Interviewer: The target is large ribosomal subunit protein uL23 from Lacticaseibacillus casei: MEARDIILRPIVTEQSMAEMDNRKYTFEVALHATKPQVRKAVEEIFGVKVVNVNIANVRGKKKRQGRYEGMTRRRRKALIALSADSKEIKIFADEDNDKK

The starting binder is a nanobody, numbered sequentially along its chain: QLQLVESGGGLVQAGGSLRLSCTASGSLLSMGWFRQGPGKEREFVAVIWIYLRFTYYVDSVKGRFTISRDNAKNTLYLQMNSLKSEDTAVYYCAARRLGDASKTYWGKGTRVTVSS

A model of the two together, with the target as the first chain:
């Protein structure tokens, strides 16, 4: 079971970007992913130290497109908190203070 | 130590197109493009996550620029279409290694000049 089978993609929203200042990061994860699997995968992919994982399941919702009604897909999200002495995760590879 | 070699810059008329390339090897997490215009700070343009399947663009280039990667050639591309004078800048390739969140590696840059 590879880490990319557990961590699917980063979630980029105004809220998730603001939480990065508090060393918290949000990812969409596999529907079957457990907290230990998410922790291991994040540490392997990013080379960081995870202190906490919170899982949220996002149920499908009714939606309409004109006269038709359907459901959005189920999603599973993980909120990752890093330890105080861990390196940060940089989503956009922005130019910053890594110049040494 | 990661070496990034950019190419493909040049002079182009507004409305024209250019394709930038950047070679890099190794176990990469992500690669991206940044640019620095005259008298401006370097700004984000686009990123592709190689290990995870994710791409993202700054709003000013959406629909005009396309980031892609040829994994067999270890080459990152930026296809720039419908170029405008405000796209004039030195374009930098950037990369991050899988398992190493602490360091961004930068290329030396390639100059793009868009004339009207």
């Amino acid at each position: 079971m590879e880490a990319r089978d557990i961590i699917l993609r980063p979630i980029v929203t105004e809220q998730s970007m603001a939480e990065m200042d508090n060393r918290k990061y949000t990812f969409e994860v596999a529907l079957h992913a457990t907290k230990p699997q998410v922790r291991k995968a994040v540490e392997e992919i990013f080379g960081v130290k995870v202190v906490n994982v919170n899982i949220a399941n996002v149920r499908g919702k009714k939606k309409r497109q004109g006269r038709y009604e359907g459901m959005t897909r189920r999603r599973r999200k993980a909120l990752i908190a890093l330890s105080a002495d861990s390196k940060e995760i940089k989503i956009f590879a922005d130019e910053d203070n890594d110049k040494k | 130590q990661l070496q990034l070699v950019e190419s493909g810059g040049g002079l182009v008329q507004a409305g024209g197109s250019l394709r930038l390339s950047c070679t890099a090897s190794g176990s990469l997490l992500s690669m991206g493009w940044f640019r620095q215009g005259p008298g401006k700070e370097r700004e984000f343009v686009a990123v592709i996550w190689i290990y995870l399947r994710f791409t993202y663009y700054v709003d000013s280039v959406k629909g005009r620029f396309t980031i892609s990667r040829d994994n067999a050639k270890n080459t990152l591309y930026l296809q720039m279409n419908s170029l405008k004078s405000e796209d004039t800048a030195v374009y930098y390739c950037a990369a991050r290694r899988l398992g190493d969140a602490s360091k961004t590696y930068w290329g030396k840059g390639t100059r793009v000049t868009v004339s009207s």

Designer: All structures and binding outcomes here are computed predictions, not experimental measurements.

Interviewer: Binder S102, in the CDR3 loop, rests against target K87. Does the S102->Q mutant bind better or worse than the starting design?

Designer: Far worse, by prediction. The binder has no reliable placement, so contacts can't explain the drop. Glutamine may be too long for this spot. Serine stays.

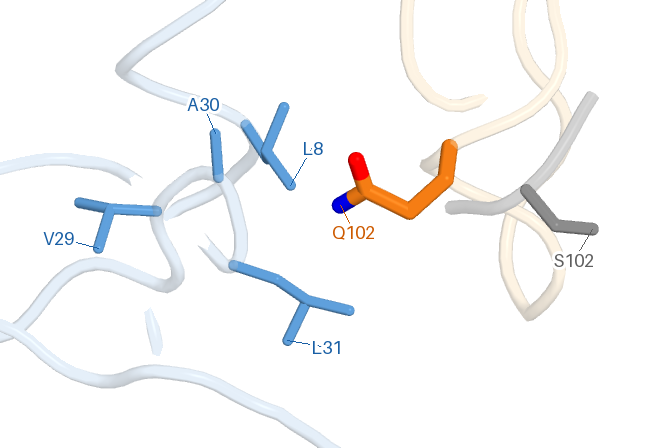
S102->Q near target L8, V29, A30 and L31, with the old binder overlaid on the new pose, the old side chain gray, the new one orange and target residues blue. These views use one predicted model apiece and draw its polar contacts as dashes; some don't hold up in repeat predictions, and the text doesn't count them.

Interviewer: Binder Y51, in CDR2, lies against the target's helical residues R4 and I45. Does Y51->D make a stronger partner?

Designer: No, a weaker one is predicted, with an uncertain pose. An acid near R4 sounds attractive, but short aspartate probably can't replace the ring's packing. Y51 remains.

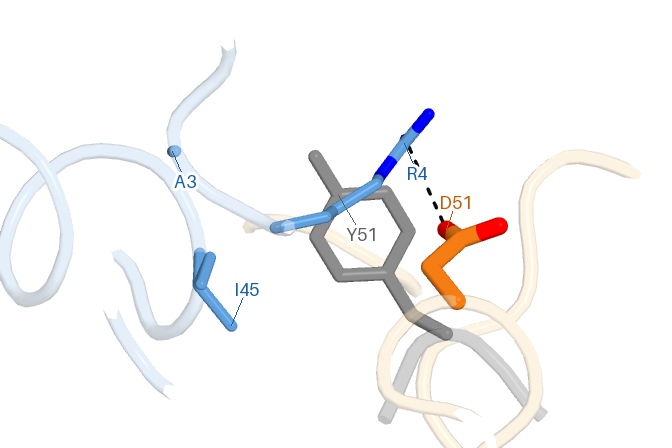
Y51->D with target A3, R4 and I45.

Interviewer: Binder R96, in CDR3, touches target K90 and A93, putting its positive charge near the lysine's. Does R96->Q leave binding intact?

Designer: Yes, and predicted binding improves. The pose shifts, and Q96 hydrogen-bonds to the backbone of target K90 and meets F92, which binder F34 now reaches too. Binder W49 loses its hydrogen bond to target I91. Neutral glutamine probably relieves repulsion while still offering a polar tip. This becomes the best design so far.

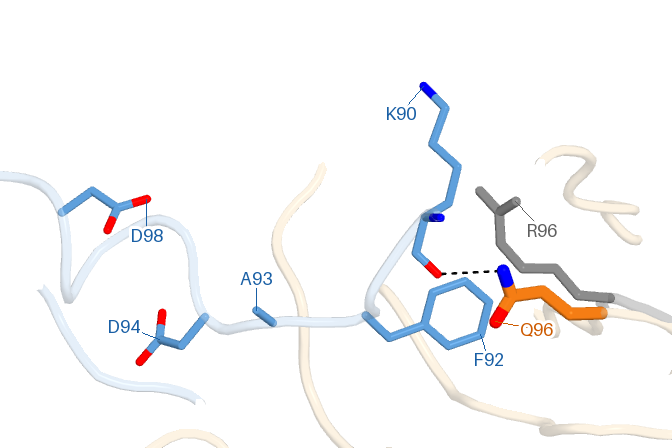
R96->Q with target K90, F92, A93, D94 and D98.

Interviewer: Binder W49 sits against target P10, F46 and I91. I claim W49->Y makes a better binder. Agree or disagree?

Designer: Agree, it is predicted to bind better. Y49 keeps P10, gives up F46 and I91, and hydrogen-bonds to the backbone of target F92. A smaller ring with a hydroxyl may fit better beside that loop. It is carried forward with Q96.

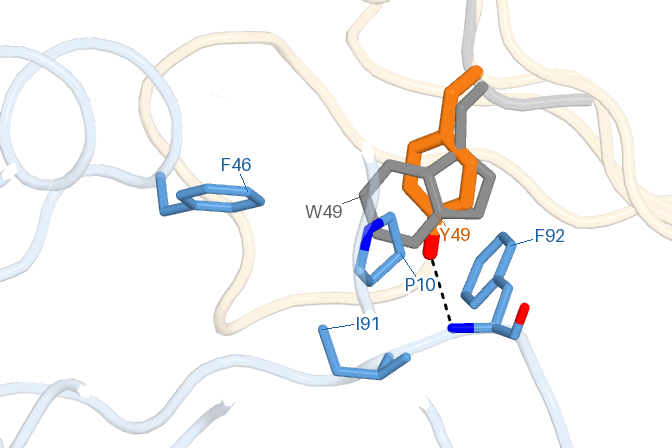
W49->Y with target P10, F46, I91 and F92.

Interviewer: Binder S30 grazes target F92, and binder L52 leans on target R4. Is S30->I + L52->Y an improvement or a regression?

Designer: A large predicted regression, and neither is kept. No dependable pose emerges. Both mutations add bulk, so crowding is plausible, but I can't assign it to either.

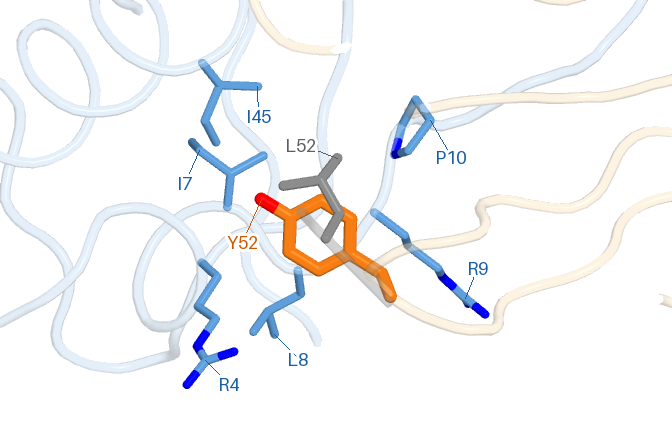
L52->Y with target R4, I7, L8, R9, P10 and I45.

Interviewer: Binder Y51 covers target R4 and I45, while binder F54 lies on the target strand at R9 and P10. Is Y51->E + F54->Y worth ordering over the best design so far?

Designer: Predicted binding is about the same, so it isn't adopted. E51 forms a salt bridge with R4, and Y54 keeps the strand contacts while hydrogen-bonding to target N97. Those gains may be offset because position 51 leaves I45 and binder Y49 loses its backbone bond.

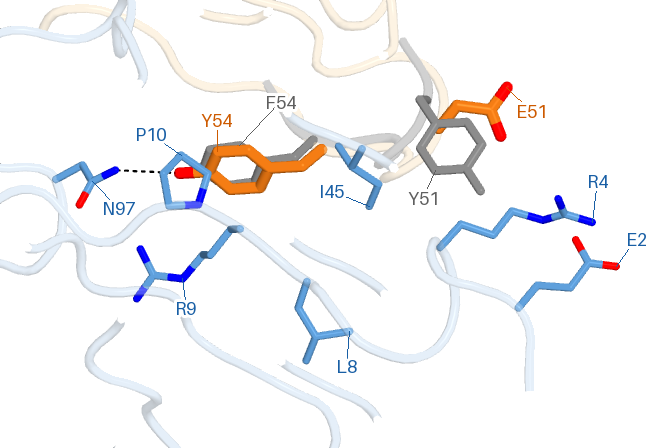
Y51->E + F54->Y with target E2, R4, L8, R9, P10, I45 and N97.

Interviewer: Binder L29, in CDR1, touches target I45 and F46, and binder R53 is near the similarly charged target R4. Would L29->F + R53->E give a stronger partner?

Designer: No, a far weaker one is expected, and both are dropped. F29 touches the same helical residues, while E53 finds no lasting partner, so reversing the charge yields no salt bridge to R4. The ring may fit less well than leucine, but the contacts don't single out a cause.

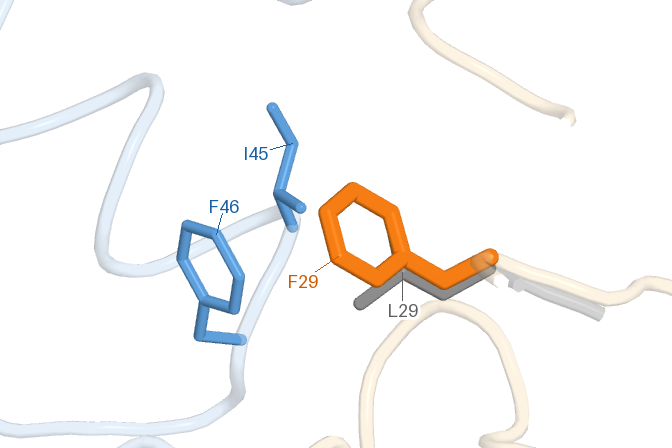
L29->F with target I45 and F46.

Interviewer: Binder S30 only brushes target F92. Does binding survive S30->F?

Designer: It is severely impaired in the prediction. F30 does reach F92, but binder Y49 leaves target P10, binder F44 leaves A93, and binder L52 leaves R4. The ring seems to win its contact by disturbing its neighbours, so serine stays.

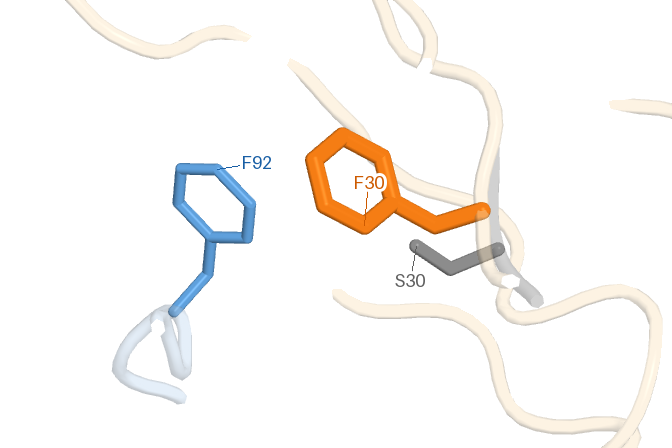
S30->F with target F92.

Interviewer: Binder T104, late in CDR3, also touches target F92. Suppose I say T104->I beats the best design so far.

Designer: I disagree, as they are computed to be about equal. I104 contacts target K90 as well as F92, but binder Y49 loses its backbone bond and L52 loses target R4. The extra nonpolar contact may just balance those losses. The mutant isn't adopted.

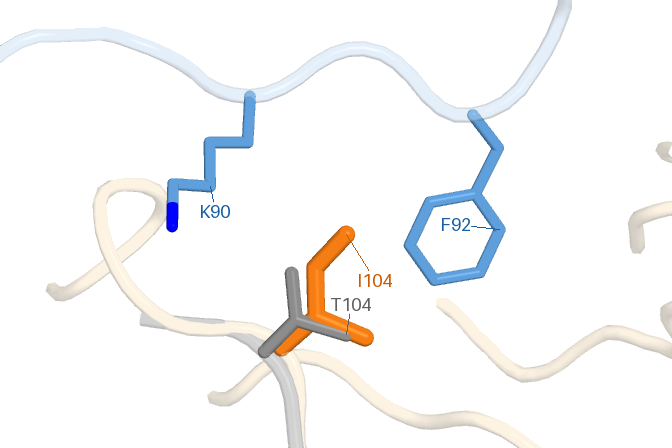
T104->I with target K90 and F92.

Interviewer: With binder Y51 on target R4 and I45, and binder F54 on R9 and P10, is Y51->D + F54->Y a step forward or back?

Designer: A long step back in predicted binding, so it is discarded. Y54 holds the strand, but D51 touches R4 without a salt bridge and loses I45. This differs from the glutamate mutant, which held level, only at position 51. Aspartate is probably too short to compensate for the missing ring.

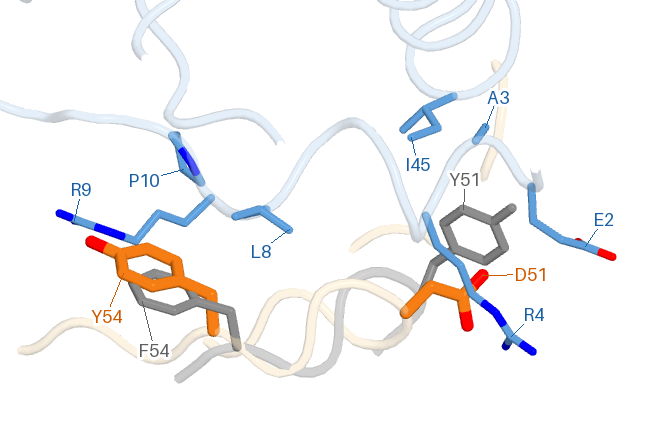
Y51->D + F54->Y with target E2, A3, R4, L8, R9, P10 and I45.

Interviewer: In CDR3, binder L98 rests on target I45 and binder S102 on target K87. Would L98->V + S102->Y bind better or worse?

Designer: Much worse, as modelled, and neither is retained. V98 only skims target E44 and I45. Y102 hydrogen-bonds to the backbone of target K87, E88 and I89, but the pose shifts, separating binder F34 from F92 and binder Y49 from P10. The new bonds apparently don't repay the lost packing, though either mutation could be responsible.

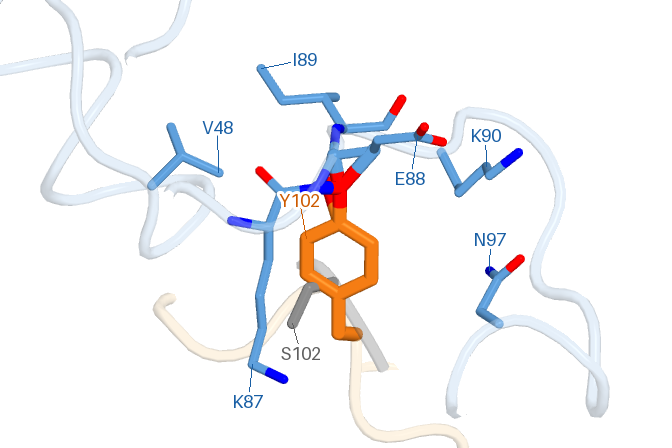
S102->Y with target V48, K87, E88, I89, K90 and N97.

Interviewer: Binder L52 meets target R4, and binder F54 meets R9 and P10. Does the target get a stronger partner from L52->F + F54->Y?

Designer: No, a much weaker one by prediction, so the pair is set aside. F52 lies against target I7, P10, I45 and F46, while Y54 hydrogen-bonds to R9 but loses P10. The contacts don't readily explain such a drop, although the new ring at 52 may crowd the loop.

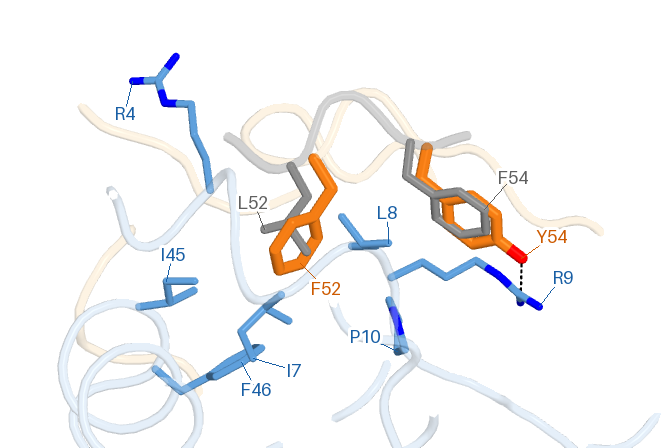
L52->F + F54->Y with target R4, I7, L8, R9, P10, I45 and F46.

Interviewer: Does F54->W, enlarging the binder's ring on target R9 and P10, leave binding intact?

Designer: Yes, predicted binding is essentially untouched. W54 covers the same residues, while small contacts come and go elsewhere. The site seems to accept a larger aromatic without rewarding it, so the best design so far stands.

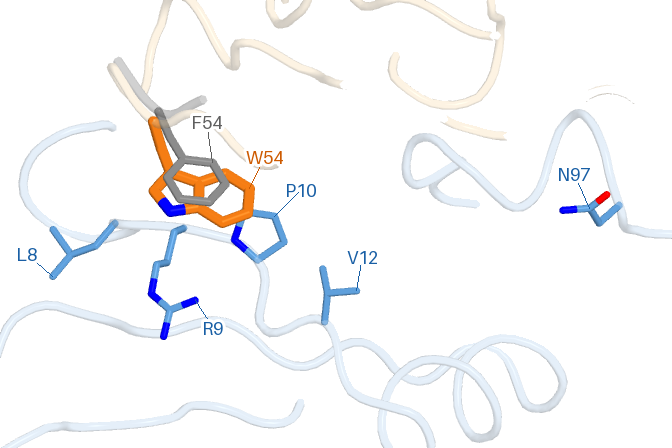
F54->W with target L8, R9, P10, V12 and N97.

Interviewer: R53->G + F54->Y removes the binder's positive charge near target R4 and adds a hydroxyl to the ring on R9 and P10. Would you agree that it binds better?

Designer: No, it is predicted to be about equal and isn't kept. G53 has no stable contact, and Y54 hydrogen-bonds to R9 but leaves P10. This suggests that R53 is neither essential nor a major liability, though the mutations could mask each other.

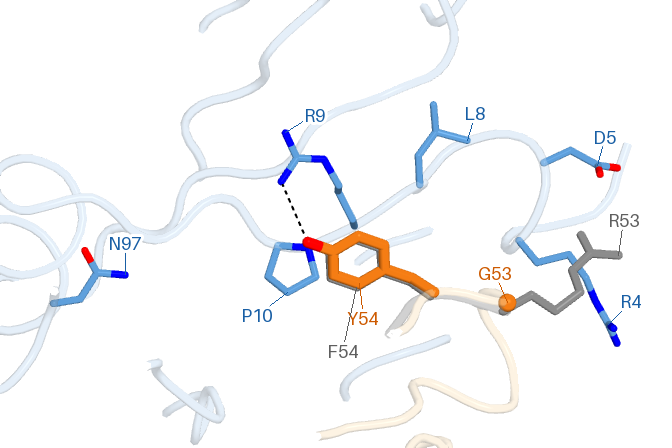
R53->G + F54->Y with target R4, D5, L8, R9, P10 and N97.

Interviewer: Binder Y51 sits on target R4 and I45, and binder D100 lightly touches target I45, F46, G47 and K87. Is Y51->D + D100->V an improvement or a regression?

Designer: A large computed regression, with no trustworthy pose, so both are rejected. That fits the other D51 mutants, and it leaves valine's own effect unknown.

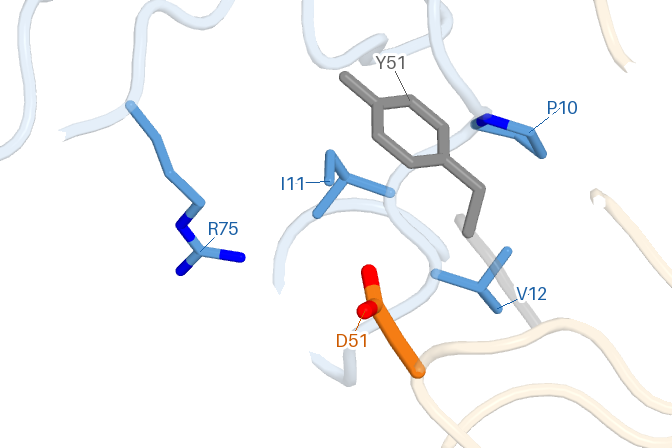
Y51->D with target P10, I11, V12 and R75, the old binder overlaid on the new pose.

Interviewer: Binder R53 is near target R4, and binder Q96 bonds to the K90 backbone and touches F92. If I order R53->P + Q96->G, should I expect better or worse binding?

Designer: Expect far worse. The binder can't be placed with confidence. Glycine removes the glutamine side chain and proline restricts the CDR2 backbone, so either could do the damage. Neither goes forward.

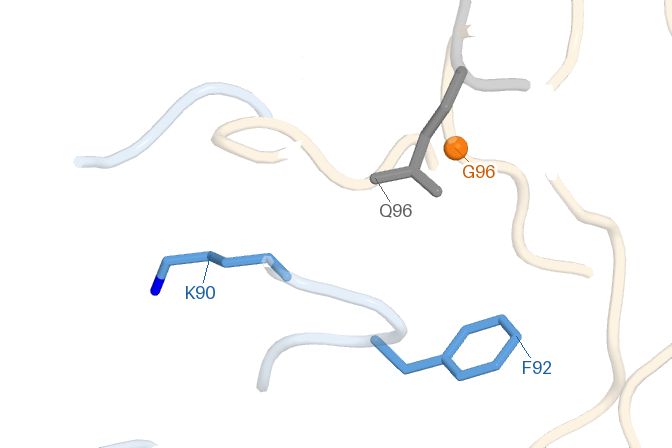
Q96->G with target K90 and F92.

Interviewer: Binder S102 touches the positively charged target K87. Does S102->D make a stronger partner?

Designer: No, the modelled partner is weaker. D102 touches target K87 and E88 and makes a backbone hydrogen bond with K90, but no salt bridge forms, and binder F44 loses target F92. The acidic E88 may make a negative charge unwelcome. Serine stays again.

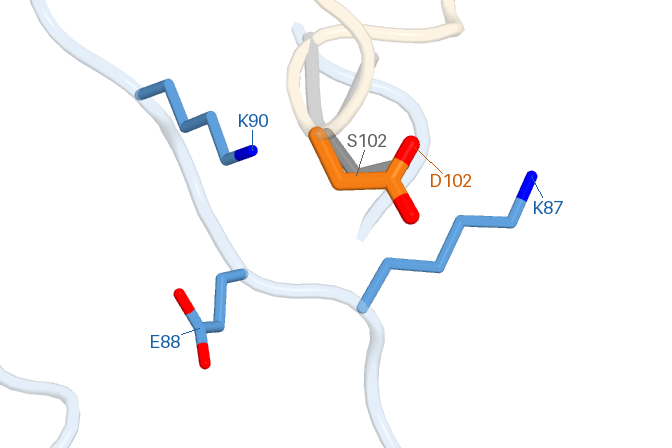
S102->D with target K87, E88 and K90.

Interviewer: Binder F54 lies on target R9 and P10, and binder T104 on target F92. Does binding hold up with F54->Y + T104->I?

Designer: Yes, and it improves slightly in the prediction, so both are kept. Y54 retains the strand packing and hydrogen-bonds to target R9 and N97, while I104 spans K90 and F92. Isoleucine alone was about neutral, so the hydroxyl may supply the small gain, by itself or together with I104.

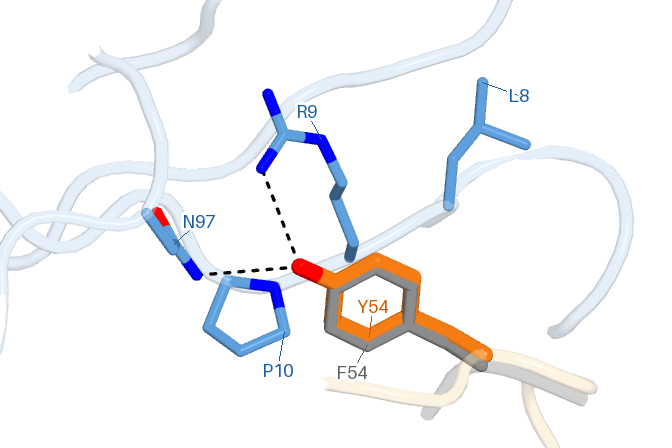
F54->Y with target L8, R9, P10 and N97.

Interviewer: Which design is best overall?

Designer: The one carrying W49->Y + F54->Y + R96->Q + T104->I, predicted to bind far better than the start, with a confidently modelled interface: QLQLVESGGGLVQAGGSLRLSCTASGSLLSMGWFRQGPGKEREFVAVIYIYLRYTYYVDSVKGRFTISRDNAKNTLYLQMNSLKSEDTAVYYCAAQRLGDASKIYWGKGTRVTVSS

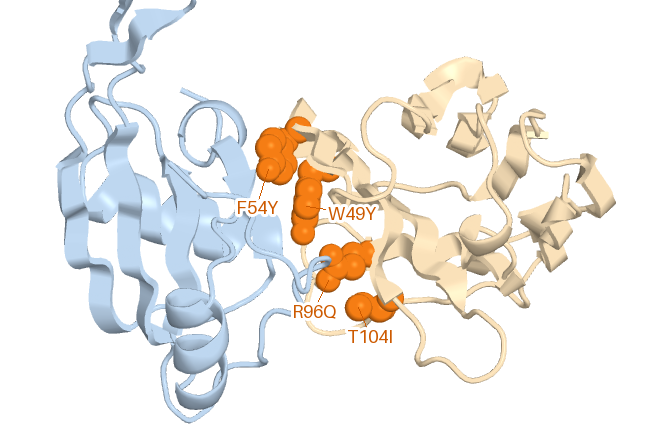
The final complex, with the target pale blue, the binder pale orange and side chains that differ from the start as orange spheres.

Interviewer: What does this target want from a binder?

Designer: The predictions favor surrounding target F92 with mostly nonpolar side chains, here binder F34, F44, V47, A94 and I104. They also favor hydrogen bonds to that loop's backbone, from neutral glutamine at binder position 96 and tyrosine at 49.

On the target helix, I45 and F46 are held by binder L29 and L98 and by backbone bonds from G99 and A101. Binder position 51 suits tyrosine spanning target R4 and I45, with glutamate tolerated alongside Y54. Position 54 accepts each aromatic tried over target R9 and P10, with tyrosine able to add hydrogen bonds.

The predictions argue against arginine at binder position 96, aspartate at 51, bulk at 30 and replacing the small serine at 102. Aromatics at 52 look unfavorable too, though they appear only in paired mutations. New contacts tend not to improve predicted binding when they disturb the existing packing around target F92, P10 and I45.